# Tuning a nanobody against a bacterial VRR-NUC domain protein

The target is a bacterial VRR-NUC domain protein: MEEQKLEQTFKRAVLNHGGLALKLITPGYAGIPDRLAILPGGRVAFVEMKRPGGKPRPLQVKRHEQLRQLGCDVAVIDSNERLGAWLAERWLL

The starting nanobody, numbered sequentially along its chain: QVQLQESGGGLVQAGGSLRLSCAVSGIISNDYFMYWYRQAPGKQRELVAIIAPDGRTYYADSAKGRFTISRDNTKNTVYLQMDNLKPEDTAVYYCNAFNSDGSYWGQGTQVTVSS

Computed backbone of the complex, before any changes:
């Protein structure tokens, strides 16, 4: 599956950089991103993994905005291109 | 079995140039991210450049404008062209490839820049 491959690549990239890539399960609170990256320096990023061309559902969009308003780092990764940009933004300085 | 082999390191005077190569075997040439890292003695390893499977490139601030990462899919080789080298570029340079199947490292190649 395309999403499984992308998710595994994401996990390896996070591990390569000394972080933890965790699955995030929030019973009773729908729309939260399904991954949590814990990065060196105590930084945390919420990550929503999607199939190529996939978009967050409306509730997910609302939750992402809610998290961003609280100052959290939230990203949607639906491609190797988006993964590359995500990595560069966080590990290339 | 996936293998990465760096080459092209050496001793160069400040202001000079080197081209590092990372030859990749055991994976398809357009199916992996490639990183160049470097590590100076007593320092943490630092990421220098990324080339993504689609060919997009990204650089650390210390490398921008001086280093260029590129890929030759016909040779399954990734390059790091390093221009206007400075003594602070002295380090062991490593290539790292990863995709959904695994993460693979080369042995490293020494770059020494004298003043």
């Amino acid at each position: 599956m395309e999403e499984q491959k992308l998710e595994q690549t994401f996990k390896r990239a996070v591990l390569n950089h000394g972080g933890l890539a965790l699955k995030l399960i929030t019973p009773g609170y729908a729309g939260i991103p399904d991954r949590l990256a814990i990065l060196p320096g105590g930084r945390v990023a919420f990550v929503e993994m999607k199939r190529p061309g996939g978009k967050p559902r409306p509730l997910q969009v609302k939750r992402h905005e809610q998290l961003r308003q609280l100052g959290c780092d939230v990203a949607v990764i639906d491609s190797n291109e988006r993964l590359g940009a995500w990595l560069a933004e966080r590990w290339l300085l | 079995q996936v293998q990465l082999q760096e080459s092209g390191g050496g001793l160069v005077q400040a202001g000079g140039s080197l081209r590092l190569s990372c030859a990749v075997s055991g994976i398809i040439s357009n199916d992996y991210f490639m990183y160049w890292y470097r590590q100076a003695p007593g320092k943490q390893r630092e990421l220098v450049a990324i080339i993504a499977p689609d060919g997009r490139t990204y650089y650390a601030d210390s490398a921008k404008g001086r280093f260029t990462i590129s890929r030759d899919n016909t040779k399954n080789t990734v390059y790091l062209q390093m221009d206007n080298l400075k003594p602070e570029d002295t380090a062991v340079y490593y290539c790292n490839a990863f995709n959904s199947d695994g993460s693979y490292w080369g042995q490293g190649t020494q770059v020494t820049v004298s003043s």

All structures and binding effects here are computed rather than measured, and they may be mistaken.

## 1. What do N99->Y and S100->Y do together?

In the binder's CDR3 loop, N99 grazes target T9 and R12, while S100 rests against target K5 and makes backbone hydrogen bonds to T9 and R12. With tyrosine at both positions, the variant is predicted to bind far more weakly, so the starting design remains the incumbent. No reliable pose emerges. The rings may crowd the target helix, though neither can be blamed alone.

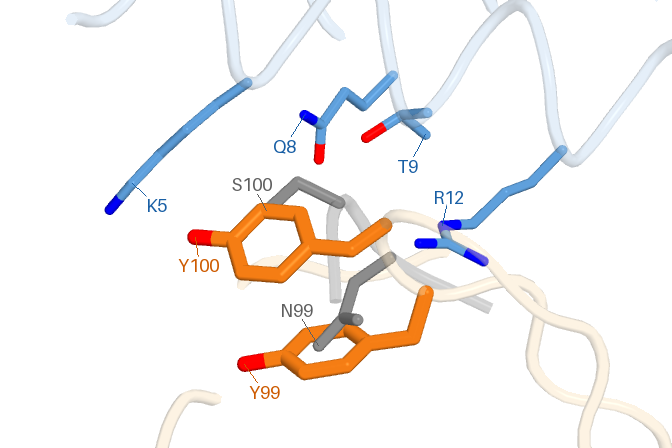
N99->Y and S100->Y are overlaid on the earlier pose near target K5, Q8, T9 and R12, with old side chains gray, new ones orange and target residues blue. Throughout, dashed lines are the polar contacts of just the one model drawn; only those that persist from model to model count as bonds in the text.

## 2. How does S100->T fare?

This substitution keeps the hydroxyl of binder S100, beside target K5, T9 and R12, and adds a methyl group. The variant ranks lower and is dropped. Its placement is uncertain, but branching so near the main chain could disturb the backbone hydrogen bonds.

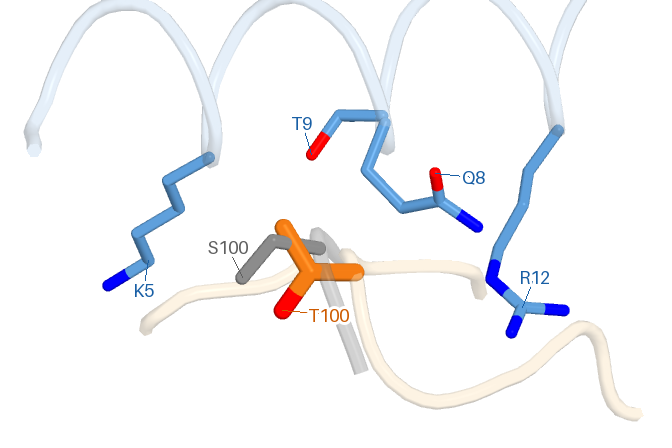
S100->T is shown with target K5, Q8, T9 and R12.

## 3. Does the extra length of D101->E matter?

D101, in CDR3, makes a backbone hydrogen bond to target R12. Glutamate is predicted to strengthen binding, and this variant becomes the incumbent. The bond persists, and binder F33 gains contact with target L87. A longer acid may sit more comfortably near the positive arginine, although the local contacts show no difference.

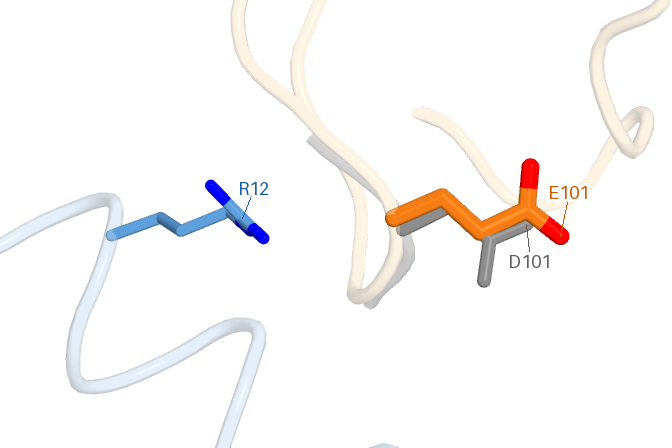
D101->E appears beside target R12.

## 4. What happens with A52->T?

A52, in the binder's CDR2, has no consistent contact with the target. The threonine variant ranks higher, so T52 is carried forward with E101. It brushes target N80 and G84, and binder I50 now meets target A88. The larger side chain plausibly fills a little spare room.

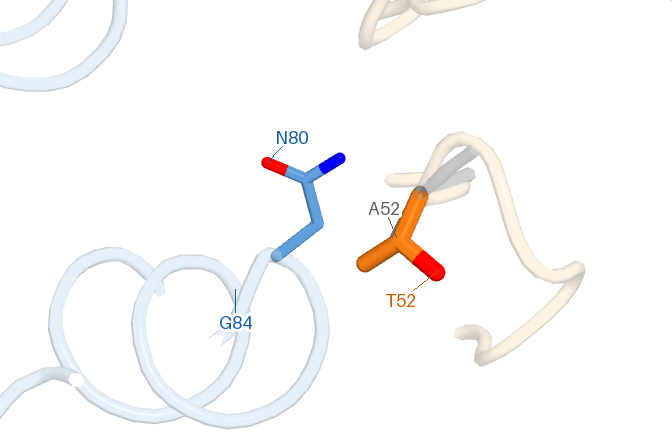
A52->T is drawn with target N80 and G84.

## 5. What does N99->T change?

Binder N99 has only glancing contact with target T9 and R12. Threonine is predicted to weaken binding greatly, and the incumbent stays. With no dependable pose, the cause is unclear, but asparagine may support a loop shape that a branched residue resists.

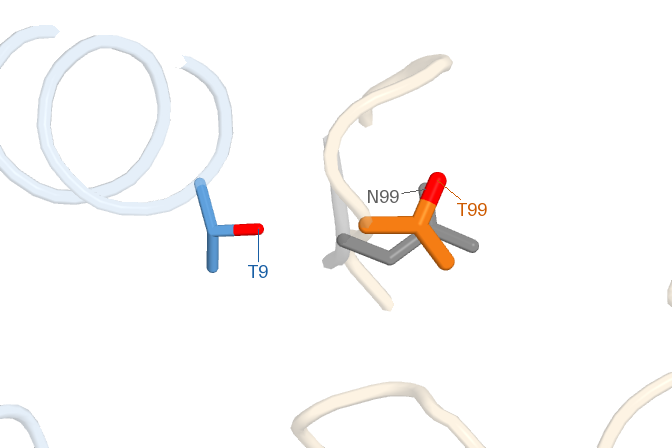
N99->T is shown near target T9.

## 6. What is the effect of Y58->Q?

The ring of Y58, in CDR2, lies across target G84, A85 and A88. The variant ranks far lower and is set aside. Q58 retains only the A88 contact. Binder L47 and I50 lose their packing against target L92 and A88, and binder S103 loses its hydrogen bond to target N16.

New contacts, from binder Y37 to the target's N16 backbone and from binder T52 to target G84, apparently cannot compensate. Small residues leave this helix face flat, which probably suits a broad ring better than a flexible amide.

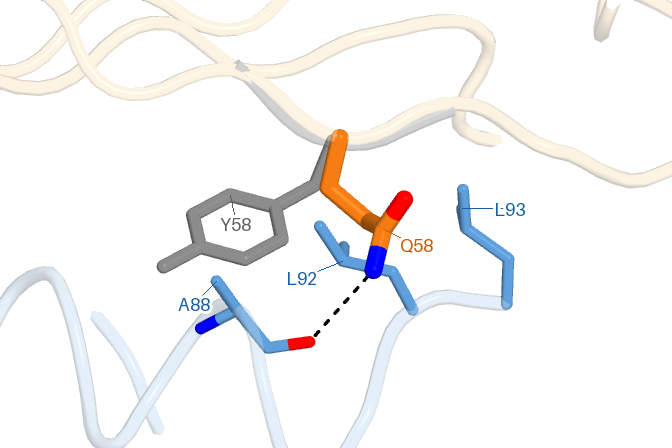
Y58->Q is shown with target A88, L92 and L93, with the old binder overlaid on the new pose.

## 7. How do F98->L and S100->R play out?

In CDR3, F98 presses against target T9 and A13, while S100 contacts target K5, T9 and R12. The predicted effect is strongly negative, and neither substitution is kept. The variant cannot be placed with confidence. Leucine may cover the helix less well, or arginine may be repelled by K5 and R12.

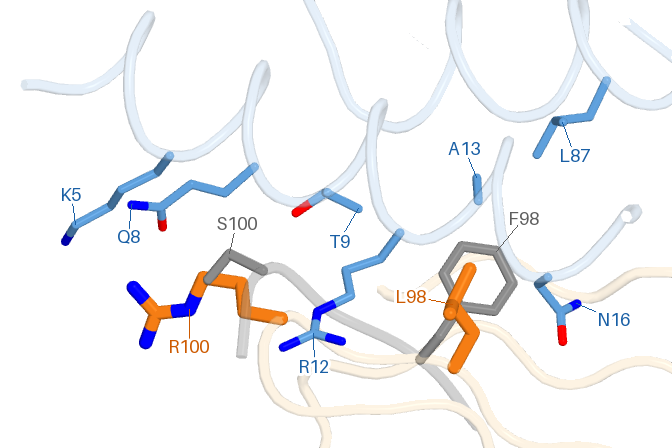
F98->L and S100->R appear among target residues including K5, T9, R12 and A13.

## 8. What follows from P53->S?

P53, in CDR2, sits against target N80. The serine variant is predicted to bind much more weakly, so proline stays. No convincing pose is found. Proline restricts the backbone, and replacing it may loosen the loop as well as remove a packing surface.

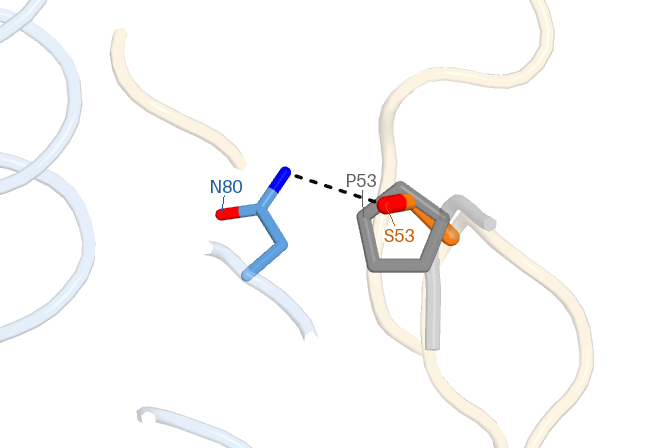
P53->S is drawn beside target N80.

## 9. How does Y35->Q compare?

Y35, in CDR1, both packs against target H17 and hydrogen bonds to it. The variant ranks lower and is not retained. Q35 keeps a hydrogen bond to H17, and binder Y37 adds its own, but the packing disappears. Binder F33 and I50 also lose contact with target L87 and A88. The ring seems to supply a fit that hydrogen bonds do not replace.

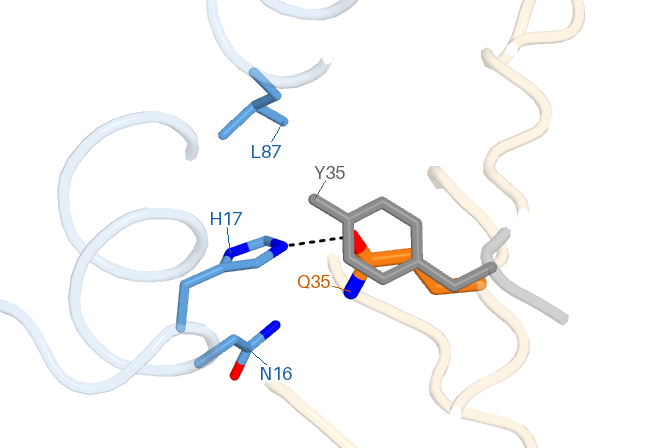
Y35->Q is shown with target N16, H17 and L87.

## 10. What comes of pairing D31->W with N99->Y?

D31, in CDR1, makes no lasting target contact, and binder N99 only skims target T9 and R12. The pair is predicted to weaken binding sharply, leaving the incumbent in place. There is no trustworthy pose to inspect. N99->Y also appears in the first variant, making it a suspect, but tryptophan could contribute too.

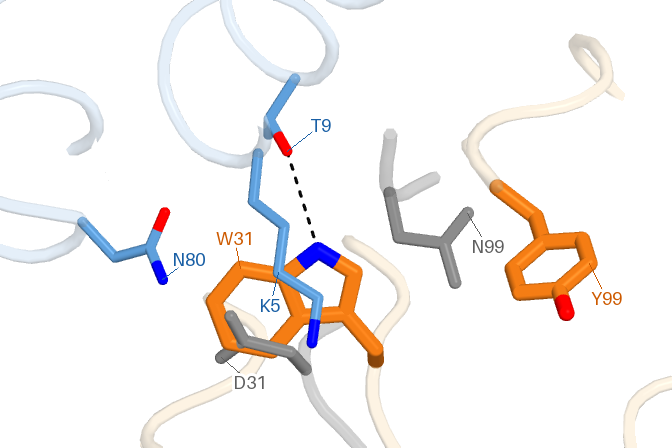
D31->W and N99->Y appear with target K5, T9 and N80.

## 11. What does F33->G do?

F33, in CDR1, nestles among target T9, N80, L83, G84 and L87. The glycine variant ranks far lower and is discarded. Its binding position is unresolved. Removing the ring probably leaves a cavity where the binder bridges the target's helices.

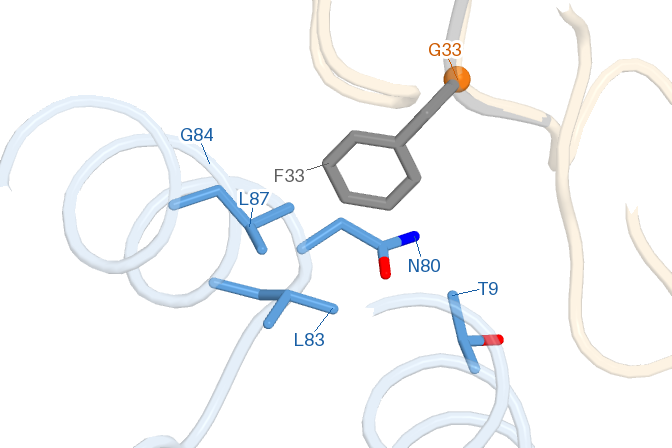
F33->G is overlaid on the earlier pose with target T9, N80, L83, G84 and L87.

## 12. Where does N99->L rank?

This substitution replaces the binder's amide, lightly touching target T9 and R12, with a hydrocarbon of similar size. The predicted effect is strongly negative, and N99 remains. Again no reliable pose emerges. Alongside the threonine result, this suggests that both polarity and shape matter here.

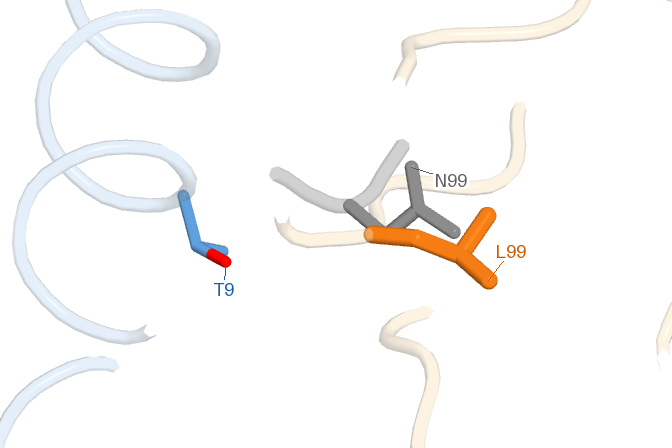
N99->L is drawn near target T9.

## 13. What about Y58->N with S100->T?

Binder Y58 covers target G84, A85 and A88, while binder S100 lies by target K5, T9 and R12. The variant is predicted to bind far more weakly and is dropped. It has no well-defined pose. S100->T and a different amide at position 58 each rank lower alone, so both substitutions may contribute.

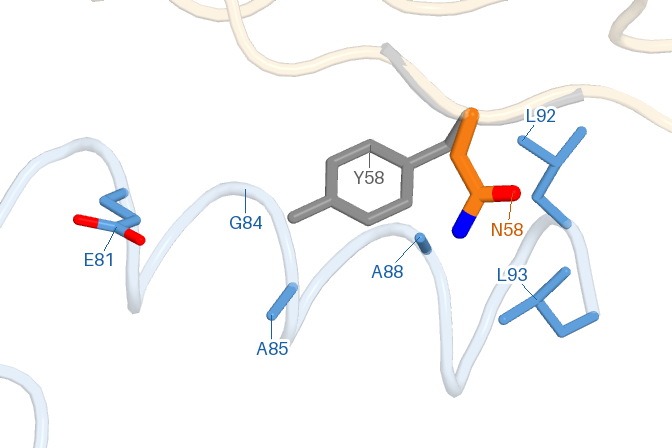
Y58->N is overlaid on the earlier pose near target residues including G84, A85 and A88.

## 14. How do N96->H and G102->E affect the interface?

In CDR3, N96 hydrogen bonds to target N16, and G102 just reaches target R12. The variant ranks far lower, so the incumbent stands. H96 and E102 preserve those contacts, binder R45 bonds to the N16 backbone, and binder F98 meets R12. However, binder Y35 loses its hydrogen bond to target H17. That loss or loop strain might matter, but the contacts do not clearly explain so large a drop.

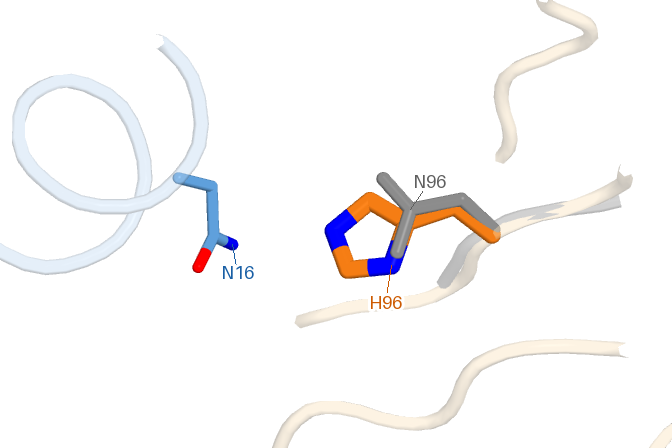
N96->H is shown beside target N16.

## 15. What does G102->S do on its own?

Binder G102 makes marginal contact with target R12. Serine is predicted to weaken binding greatly, and glycine is retained. S102 still grazes R12, and the only loss is binder F33's contact with target G84, which hardly explains the result. The loop may need a backbone conformation that glycine adopts most easily.

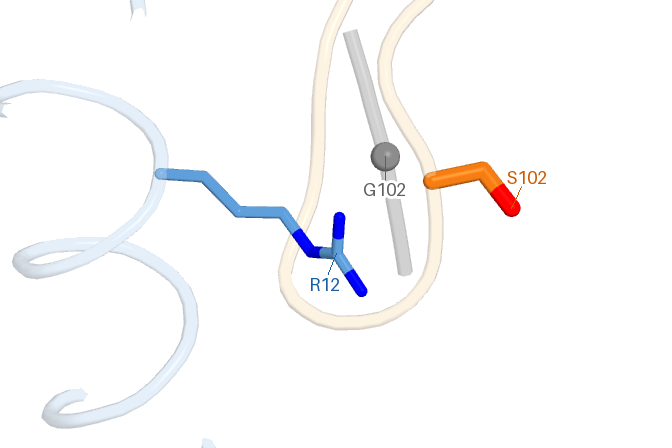
G102->S appears next to target R12.

## 16. What happens when D54->S joins N99->D?

D54, in CDR2, holds its negative charge close to the similarly charged target E81, while binder N99 brushes target T9 and R12. The variant is predicted to bind more tightly and becomes the incumbent.

Binder S54 and T52 now hydrogen bond to E81, and binder D31 forms a salt bridge with target K5. D99 keeps the same light contacts. Binder R56 no longer packs against E81, and binder S100 loses its backbone bond to R12. Serine probably relieves repulsion, while aspartate preserves asparagine's shape and may suit the positive neighborhood. Neither is tested alone, so the credit cannot be assigned.

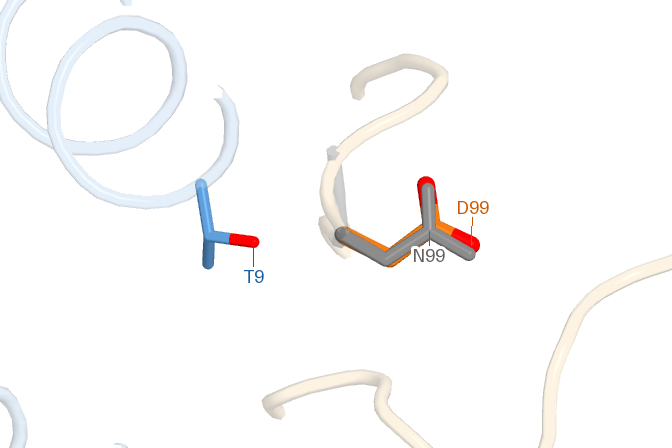
N99->D is shown near target T9.

## What does this target want from a binder?

The best design carries A52->T, D54->S, N99->D and D101->E. It ranks far higher than the start, and its interface is modelled with confidence.

Its sequence is: QVQLQESGGGLVQAGGSLRLSCAVSGIISNDYFMYWYRQAPGKQRELVAIITPSGRTYYADSAKGRFTISRDNTKNTVYLQMDNLKPEDTAVYYCNAFDSEGSYWGQGTQVTVSS

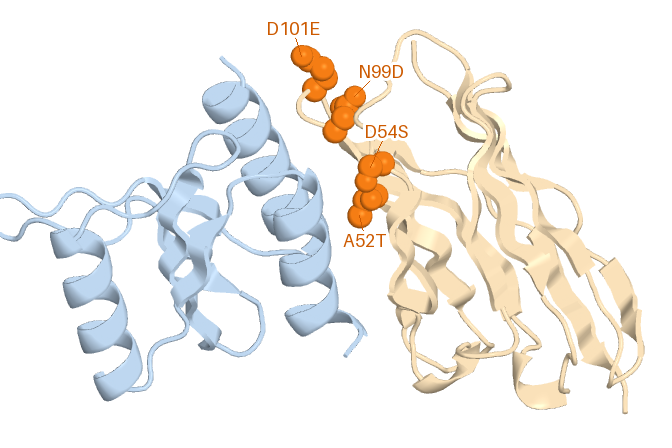
The final complex shows the target in pale blue and the binder in pale orange, with substituted side chains as orange spheres.

The predictions favor aromatic binder residues against the target's helices: F33 between T9 and the N80 to L87 stretch, Y35 at H17, Y58 over G84, A85 and A88, and probably F98 on T9 and A13. Binder L47 and I50 extend this hydrophobic surface around target L92, while binder N96 and S103 supply hydrogen bonds to target N16.

Around that core, they favor small hydroxyl side chains at binder positions 52 and 54, facing target E81, and acids at 31, 99 and 101, toward target K5 and R12. Of these choices, only T52 and E101 are supported by single substitutions.

They also favor keeping binder P53, S100 and G102, with an asparagine-like shape and polarity at 99, likely to preserve the loops. The changes to avoid, on this evidence, are removing interface rings, crowding CDR3 and placing like charges together. Even a residue that scarcely meets the target can matter greatly to predicted binding.